Antibody Fv mutations against a Burkholderiales HeH/LEM domain-containing protein

The binder covered a loop and a neighboring helical stretch in the C-terminal half of the target sequence, a surface of small and branched hydrophobic side chains interspersed with polar and acidic ones. The target was a HeH/LEM domain-containing protein from Burkholderiales, possibly a single domain of it.

Target sequence: MEQVETMKVKSSDSATQGDFVLINKSDFNAEVHELFDPNGVTKKAMNVEEIKAALAAKNIVIPDGVTKKADLQALLDAANQENK

Starting Fv: VH: DVQLQESGPSLVKPSQTLSLTCSVTGDSISGKIWSWIRKFPGNRLEYMGYVLSESIKYYNPSLKSRISITRDTSKNQYYLDLNSVTTEDTATYYCANFFFNYWGQGTLVTVSA VL: DIVLTQSPATLSVTPGNSVSLSCRASQSVQNYLHWYQQKSHESPRLLIKAASTLESGIPSRFSGSGSGTDFTLSINSVETEDFGMYFCQQRGTNLTTFGGGTKLEIK

The two are predicted to dock like this:
Amino acid sequence: MEQVETMKVKSSDSATQGDFVLINKSDFNAEVHELFDPNGVTKKAMNVEEIKAALAAKNIVIPDGVTKKADLQALLDAANQENK
Amino acid sequence: DVQLQESGPSLVKPSQTLSLTCSVTGDSISGKIWSWIRKFPGNRLEYMGYVLSESIKYYNPSLKSRISITRDTSKNQYYLDLNSVTTEDTATYYCANFFFNYWGQGTLVTVSA
Amino acid sequence: DIVLTQSPATLSVTPGNSVSLSCRASQSVQNYLHWYQQKSHESPRLLIKAASTLESGIPSRFSGSGSGTDFTLSINSVETEDFGMYFCQQRGTNLTTFGGGTKLEIK
């Protein structure tokens, strides 16, 4: 009898399911699932349009000439850090 | 604890470049956004711009032809250069972080013949 | 640019009384409006962020309200340490700007 391989993904309803659920590895779909990391924040790579939308939601003016994804991501990362 | 301190000349002649240093202690400047603000006589505050890196900088459009904000991560400092100053540039200059919850003490710069 | 108009320019109050300071934006800034105190010979100090959120370490007699274009900073039972300048600041989609300030002084 073969064991079905499973993986942990982030729960969509942590109140009823806990922090993660098990799915078959063959059912993983990165468009709807996020890997669960119990020791860290789940990270999802953003495309340029998502980064721009996040910056706009924080009211951050993108400087002229800042067009590369890596530079936009650096700006968003810096803006997301809380200063004490 | 993060601390910011402005340094530079207190008197600059018209047409010269005003150059200031912000020294940051208690945290690295790398990966963070750092700002310059000035306060004119009469209590008007003006945001001048920010630097994140050599390629990621923002300048107030009213200053864009005259301002440069740069940094040196090895010294944990960032800098303001304002070219072609006039008496209208007389102000107290502050360095601050992006969210303005940390400010330097401010340094008064007088532009006078 | 978004213009922030603060009123009154000067507010005289006897300690123990309550006051309200106004900030009006020329267009909506949603709740991205912040309040600062600046006493003589000091740097600005953040009091209220996002219109109504009290900054850590700020006394609870300070409160903020409003959204869109009309904002109010309230000080319940003014203390002598509260005298000084108060500025509003917006962080909208445009260049961040400051109001002209309200001077709170002893009556």

All structures and binding effects were computed, and none was tested experimentally. Binder residues carry H: (heavy chain) or L: (light chain), and target residues have no prefix. Numbering is sequential along each chain and follows no antibody scheme.

At the start, H:I33, H:L52 and H:F99 lay against the helical stretch around L75, A78 and A79, while H:I56 spanned V66 and D71. H:Y50, H:Y58, L:Y32 and L:R91 met the loop around N59, V61 and P63. Each variant was made from, and compared with, the best design so far, called the template.

1. With Y to L at position H:50 and Y to Q at position L:32, predicted binding was weaker. The tyrosines had hydrogen-bonded to the target backbone at V61 and A57, respectively, with H:Y50 also resting on P63 and L75, and L:Y32 on N59. The variant could not be placed reliably on the target, so its contacts were unknown.

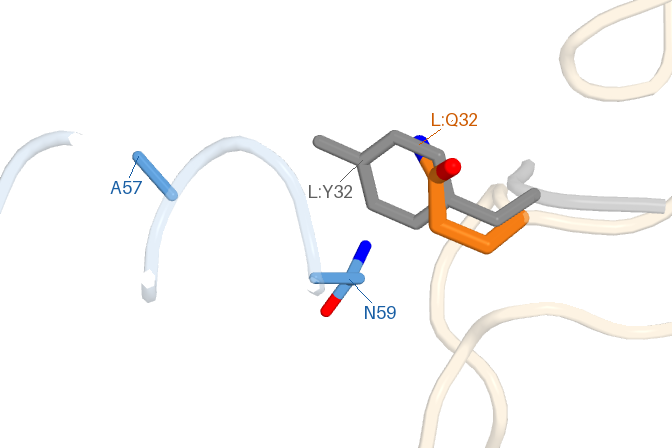
Y to Q at position L:32 near A57 and N59, with the old side chain gray, the new one orange and target residues blue. These views use one predicted model apiece and draw its polar contacts as dashes; the text follows the consensus of the predictions, so the two can differ.

2. I to R at position H:33 raised computed binding, and this variant became the template. Isoleucine had packed against L75 and A78, whereas arginine lay along E82, forming a salt bridge and a hydrogen bond from its own backbone. Elsewhere, H:S55 gained a hydrogen bond to D71. These polar gains apparently outweighed the lost contacts of H:Y50 with P63, H:F98 with I60 and L:Y32 with A57.

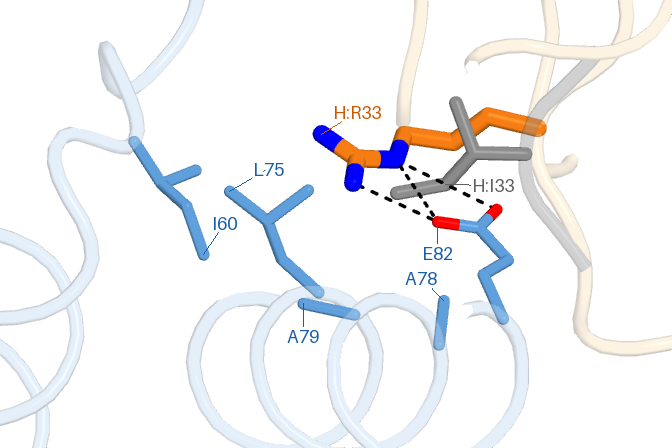
I to R at position H:33, with L75, A78 and E82.

3. S to K at position H:55, together with I to N at position H:56, was expected to reduce affinity greatly. Lysine gave up the serine's hydrogen bond to D71 and brought a positive charge near K68, probably causing repulsion. Asparagine still touched V66, but exchanged packing on D71 for a hydrogen bond to its backbone.

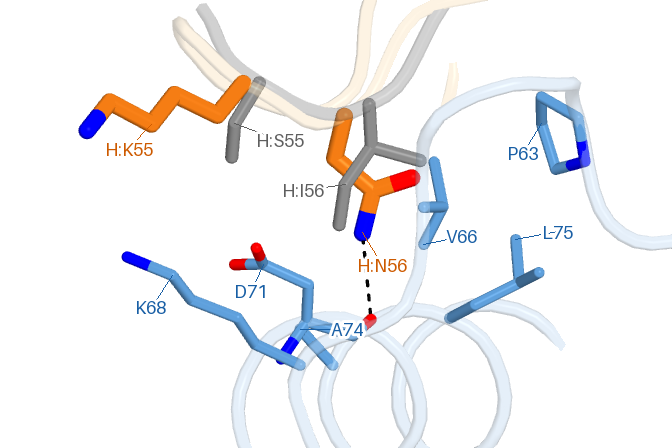
S to K at position H:55 and I to N at position H:56, with V66, K68 and D71.

4. After L to F at position H:52, computed binding went down sharply. Leucine had sat against L75 and A78. No dependable arrangement of the complex emerged with phenylalanine, so crowding of the helix by the larger ring was only a possible explanation.

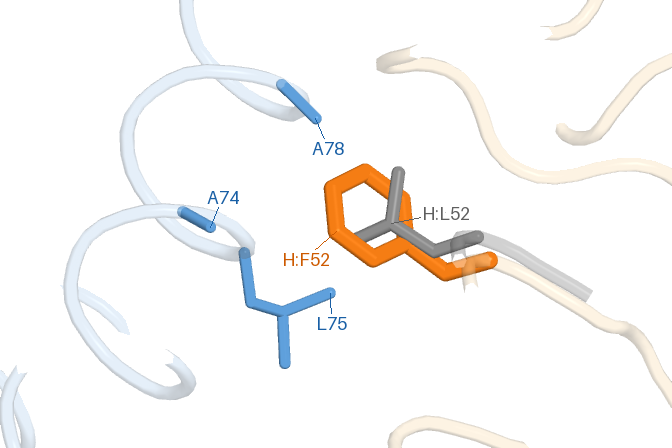
L to F at position H:52, with A74, L75 and A78.

5. Pairing S to N at position H:55 with I to A at position H:56 made predicted binding much weaker. The serine's hydrogen bond to D71 disappeared, as did the isoleucine's packing on V66 and D71, and both replacements only grazed the target. A new contact between H:L52 and A74 was evidently too little to compensate.

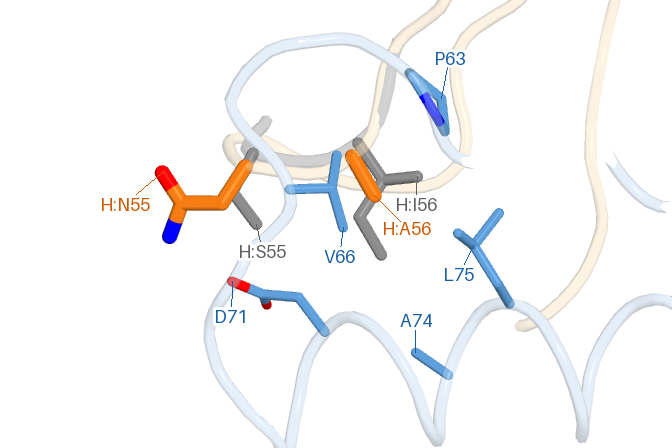
S to N at position H:55 and I to A at position H:56, with V66 and D71.

6. R to I at position H:33 and N to Q at position L:94 lowered computed binding steeply. Isoleucine returned to L75 and A78 and kept the backbone hydrogen bond to E82, but the salt bridge was gone and H:K32 also left E82. Glutamine reached V61, P63 and D64, and hydrophobic contacts increased elsewhere, suggesting that extra packing was a poor substitute for the charge pair.

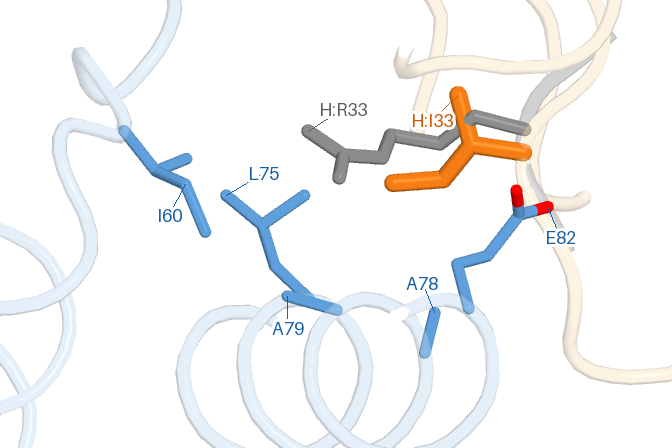
R to I at position H:33, with L75, A78 and E82.

7. For S to P at position H:55 with N to L at position L:94, predicted binding was far weaker. Proline touched D71 but had no hydroxyl to bond with it. Leucine covered V61 and P63, where asparagine had only brushed V61, while L:R91 lost its backbone hydrogen bond to N59. The missing bonds may have cost more than the packing returned.

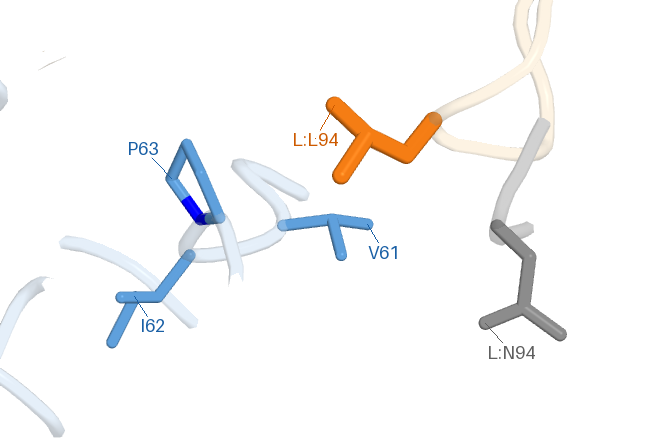
N to L at position L:94, with V61, I62 and P63.

8. F to H at position H:98 plus F to W at position H:99 was expected to reduce affinity. Like the phenylalanines before them, histidine scarcely reached E82 and tryptophan lay against it. The contacts did not explain the decline.

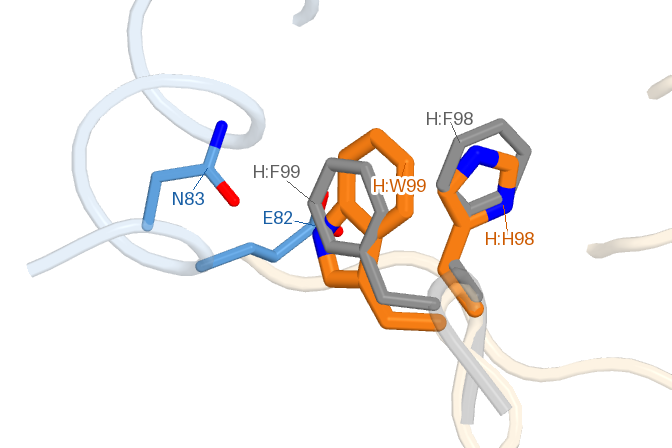
F to H at position H:98 and F to W at position H:99, with E82 and N83.

9. F to R at position H:99 left computed binding about level and was not carried forward. Arginine kept the packing on E82 and added a hydrogen bond to N83, while H:R33 gained contact with L75. The cost of ordering and desolvating a long, charged side chain may have offset these gains.

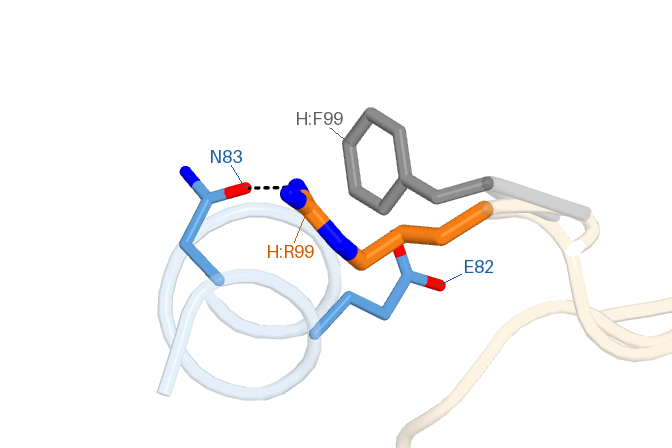
F to R at position H:99, with E82 and N83.

10. With F to G at position H:98, computed binding went down. Neither residue made more than glancing contact with E82, so the interface offered no direct explanation. The phenylalanine may have supported the shape of CDR-H3.

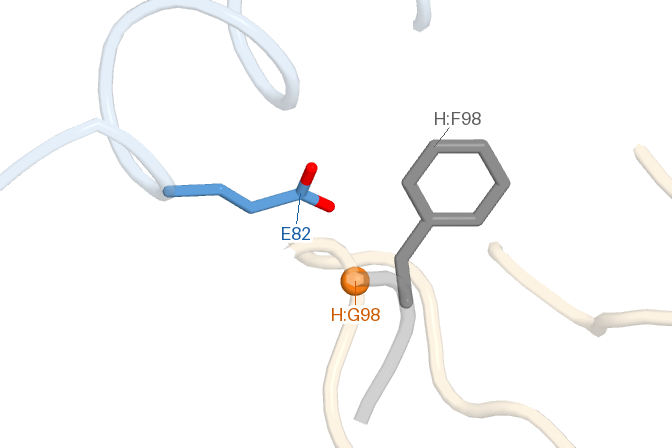
F to G at position H:98, with E82.

11. F to H at position H:99 and Y to N at position L:32 left predicted binding essentially unchanged, and the template stayed. Histidine remained against E82 and hydrogen-bonded to N83, and H:R33 reached L75. However, the tyrosine's packing on N59 largely vanished, and L:R91 lost its bond there. Gains at one end of the site possibly canceled losses at the other.

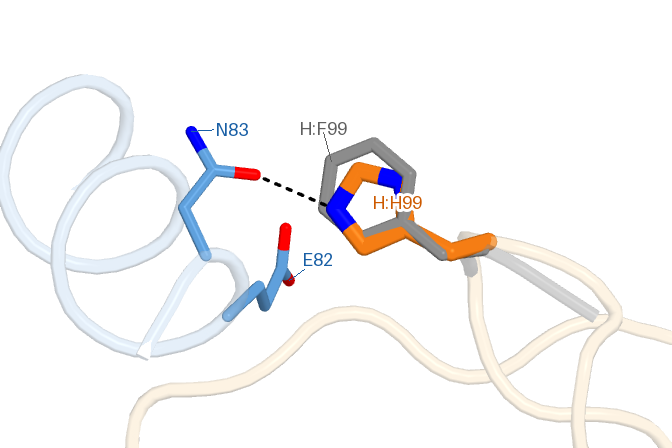
F to H at position H:99, with E82 and N83.

12. F to N at position H:99, together with N to Q at position L:94, was expected to enhance affinity, and both mutations entered the template. H:N99 replaced ring packing with hydrogen bonds to N83 and the backbone of E82. Arginine and histidine had not made that backbone bond, which may have mattered. L:Q94 also settled onto V61 and H:R33 onto L75, so neither mutation could be credited alone.

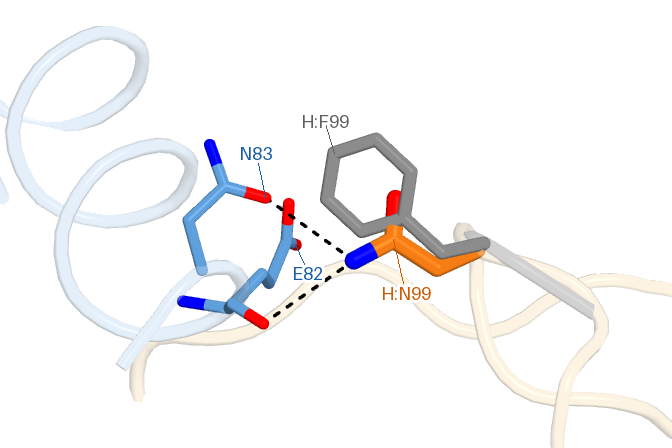
F to N at position H:99, with E82 and N83.

13. Combining K to N at position H:32 with N to Y at position H:99 weakened predicted binding. H:N32 stayed against E82 and traded the lysine's packing on Q81 for a hydrogen bond. Tyrosine covered E82 and N83 without the hydrogen bonds of H:N99, a plausible but unisolated cause of the loss.

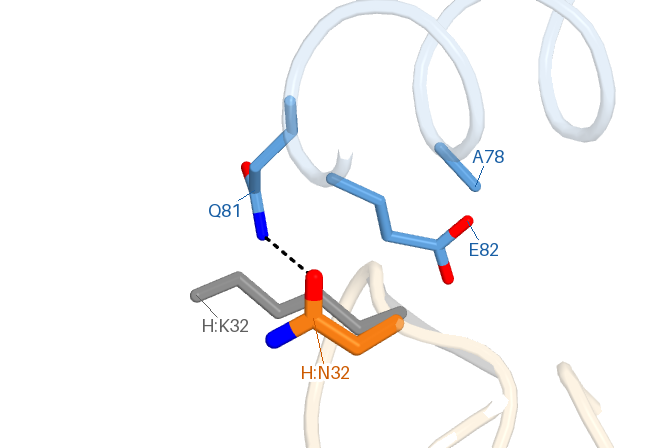
K to N at position H:32, with A78, Q81 and E82.

14. After R to I at position H:33 and T to S at position L:93, computed binding fell a long way. Isoleucine rested on L75 and A78 but kept none of the arginine's interactions with E82, and serine lost the threonine's faint touch on V61. H:Y50 regained its starting contacts, while H:K32 left Q81 and E82 and H:S55 lost its bond to D71. As in variant 6, removing the arginine was the likelier cause.

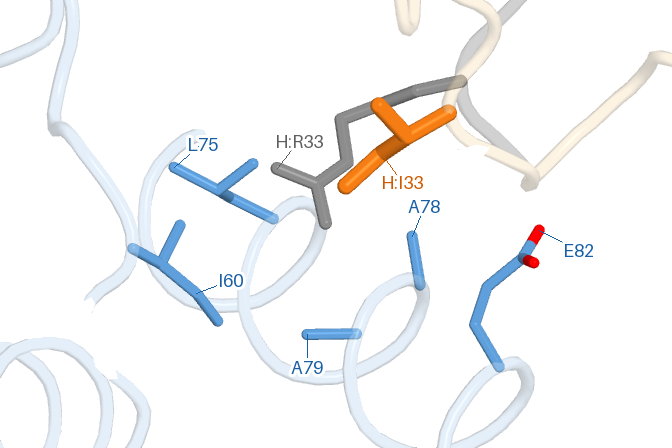
R to I at position H:33, with L75, A78 and E82.

15. I to H at position H:56 with K to Q at position H:57 was expected to reduce affinity markedly. Isoleucine had packed against V66 and D71, whereas lysine had hardly reached P63. This cast more suspicion on the histidine, but the modeled complex was too uncertain to show new contacts.

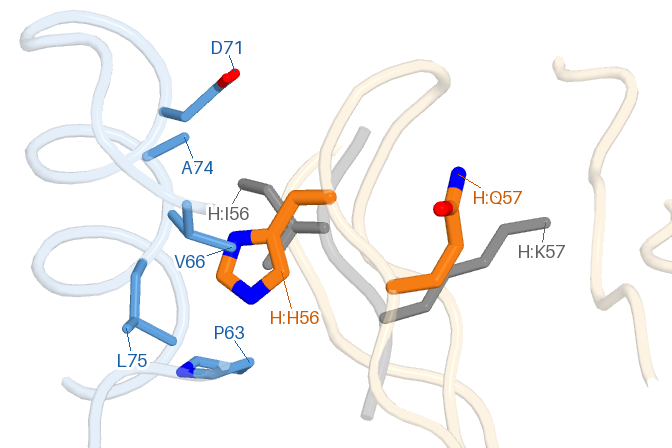
I to H at position H:56 and K to Q at position H:57, with P63, V66 and D71.

16. With Y to L at position H:58 and T to G at position L:93, predicted binding was stronger, and both mutations were kept. Leucine packed against V61 and P63, where the template's tyrosine had met only P63. Glycine, like threonine, merely skimmed V61, and L:Q94 lost its packing there. The branched leucine may have fitted this hydrophobic loop better, though its effect was not separated from the glycine's.

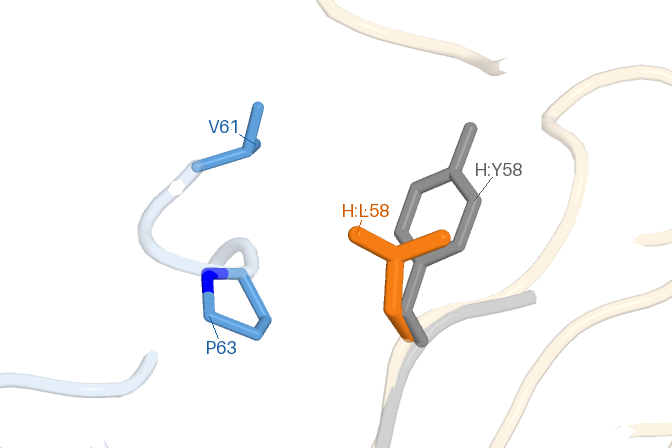
Y to L at position H:58, with V61 and P63.

Variant 16 was the best design overall, with far stronger predicted binding than the start and a confidently modeled interface. It differed from the start by H:R33, H:L58, H:N99, L:G93 and L:Q94.

Final Fv: VH: DVQLQESGPSLVKPSQTLSLTCSVTGDSISGKRWSWIRKFPGNRLEYMGYVLSESIKLYNPSLKSRISITRDTSKNQYYLDLNSVTTEDTATYYCANFNFNYWGQGTLVTVSA VL: DIVLTQSPATLSVTPGNSVSLSCRASQSVQNYLHWYQQKSHESPRLLIKAASTLESGIPSRFSGSGSGTDFTLSINSVETEDFGMYFCQQRGGQLTTFGGGTKLEIK

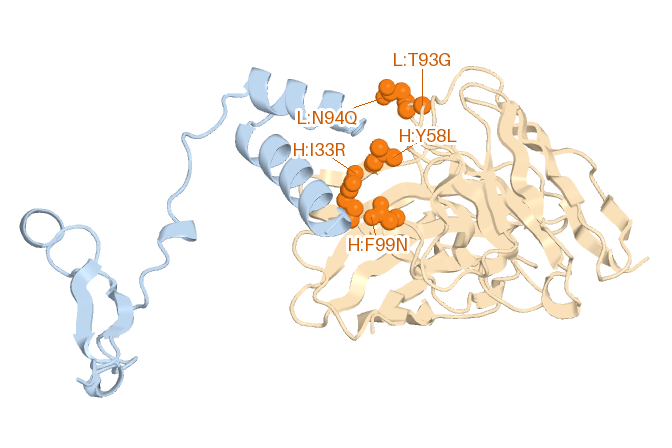
The final complex, with the target pale blue, the binder pale orange and side chains that differ from the start as orange spheres.

The predictions favored an aliphatic center with well-placed polar contacts around it. The clearest preference was arginine at H:33, paired with E82, the only gain traced to a single mutation. Nearby, the favored design had lysine at H:32 against Q81 and E82, and a short amide at H:99 bonding to N83 and the E82 backbone. In CDR-H2, it placed leucine at H:52 on L75 and A78, isoleucine at H:56 on V66 and D71, leucine at H:58 on V61 and P63, and a small hydroxyl at H:55 toward D71. L:Y32 and the backbone of L:R91 held N59.

The predictions disfavored phenylalanine at H:52 and glycine at H:98. Paired mutations also argued against giving up the E82 salt bridge, placing a positive charge near K68, or replacing H:S55 and H:I56. Extra packing did not rescue the computed binding of variants that lost the E82 salt bridge or the serine's bond to D71.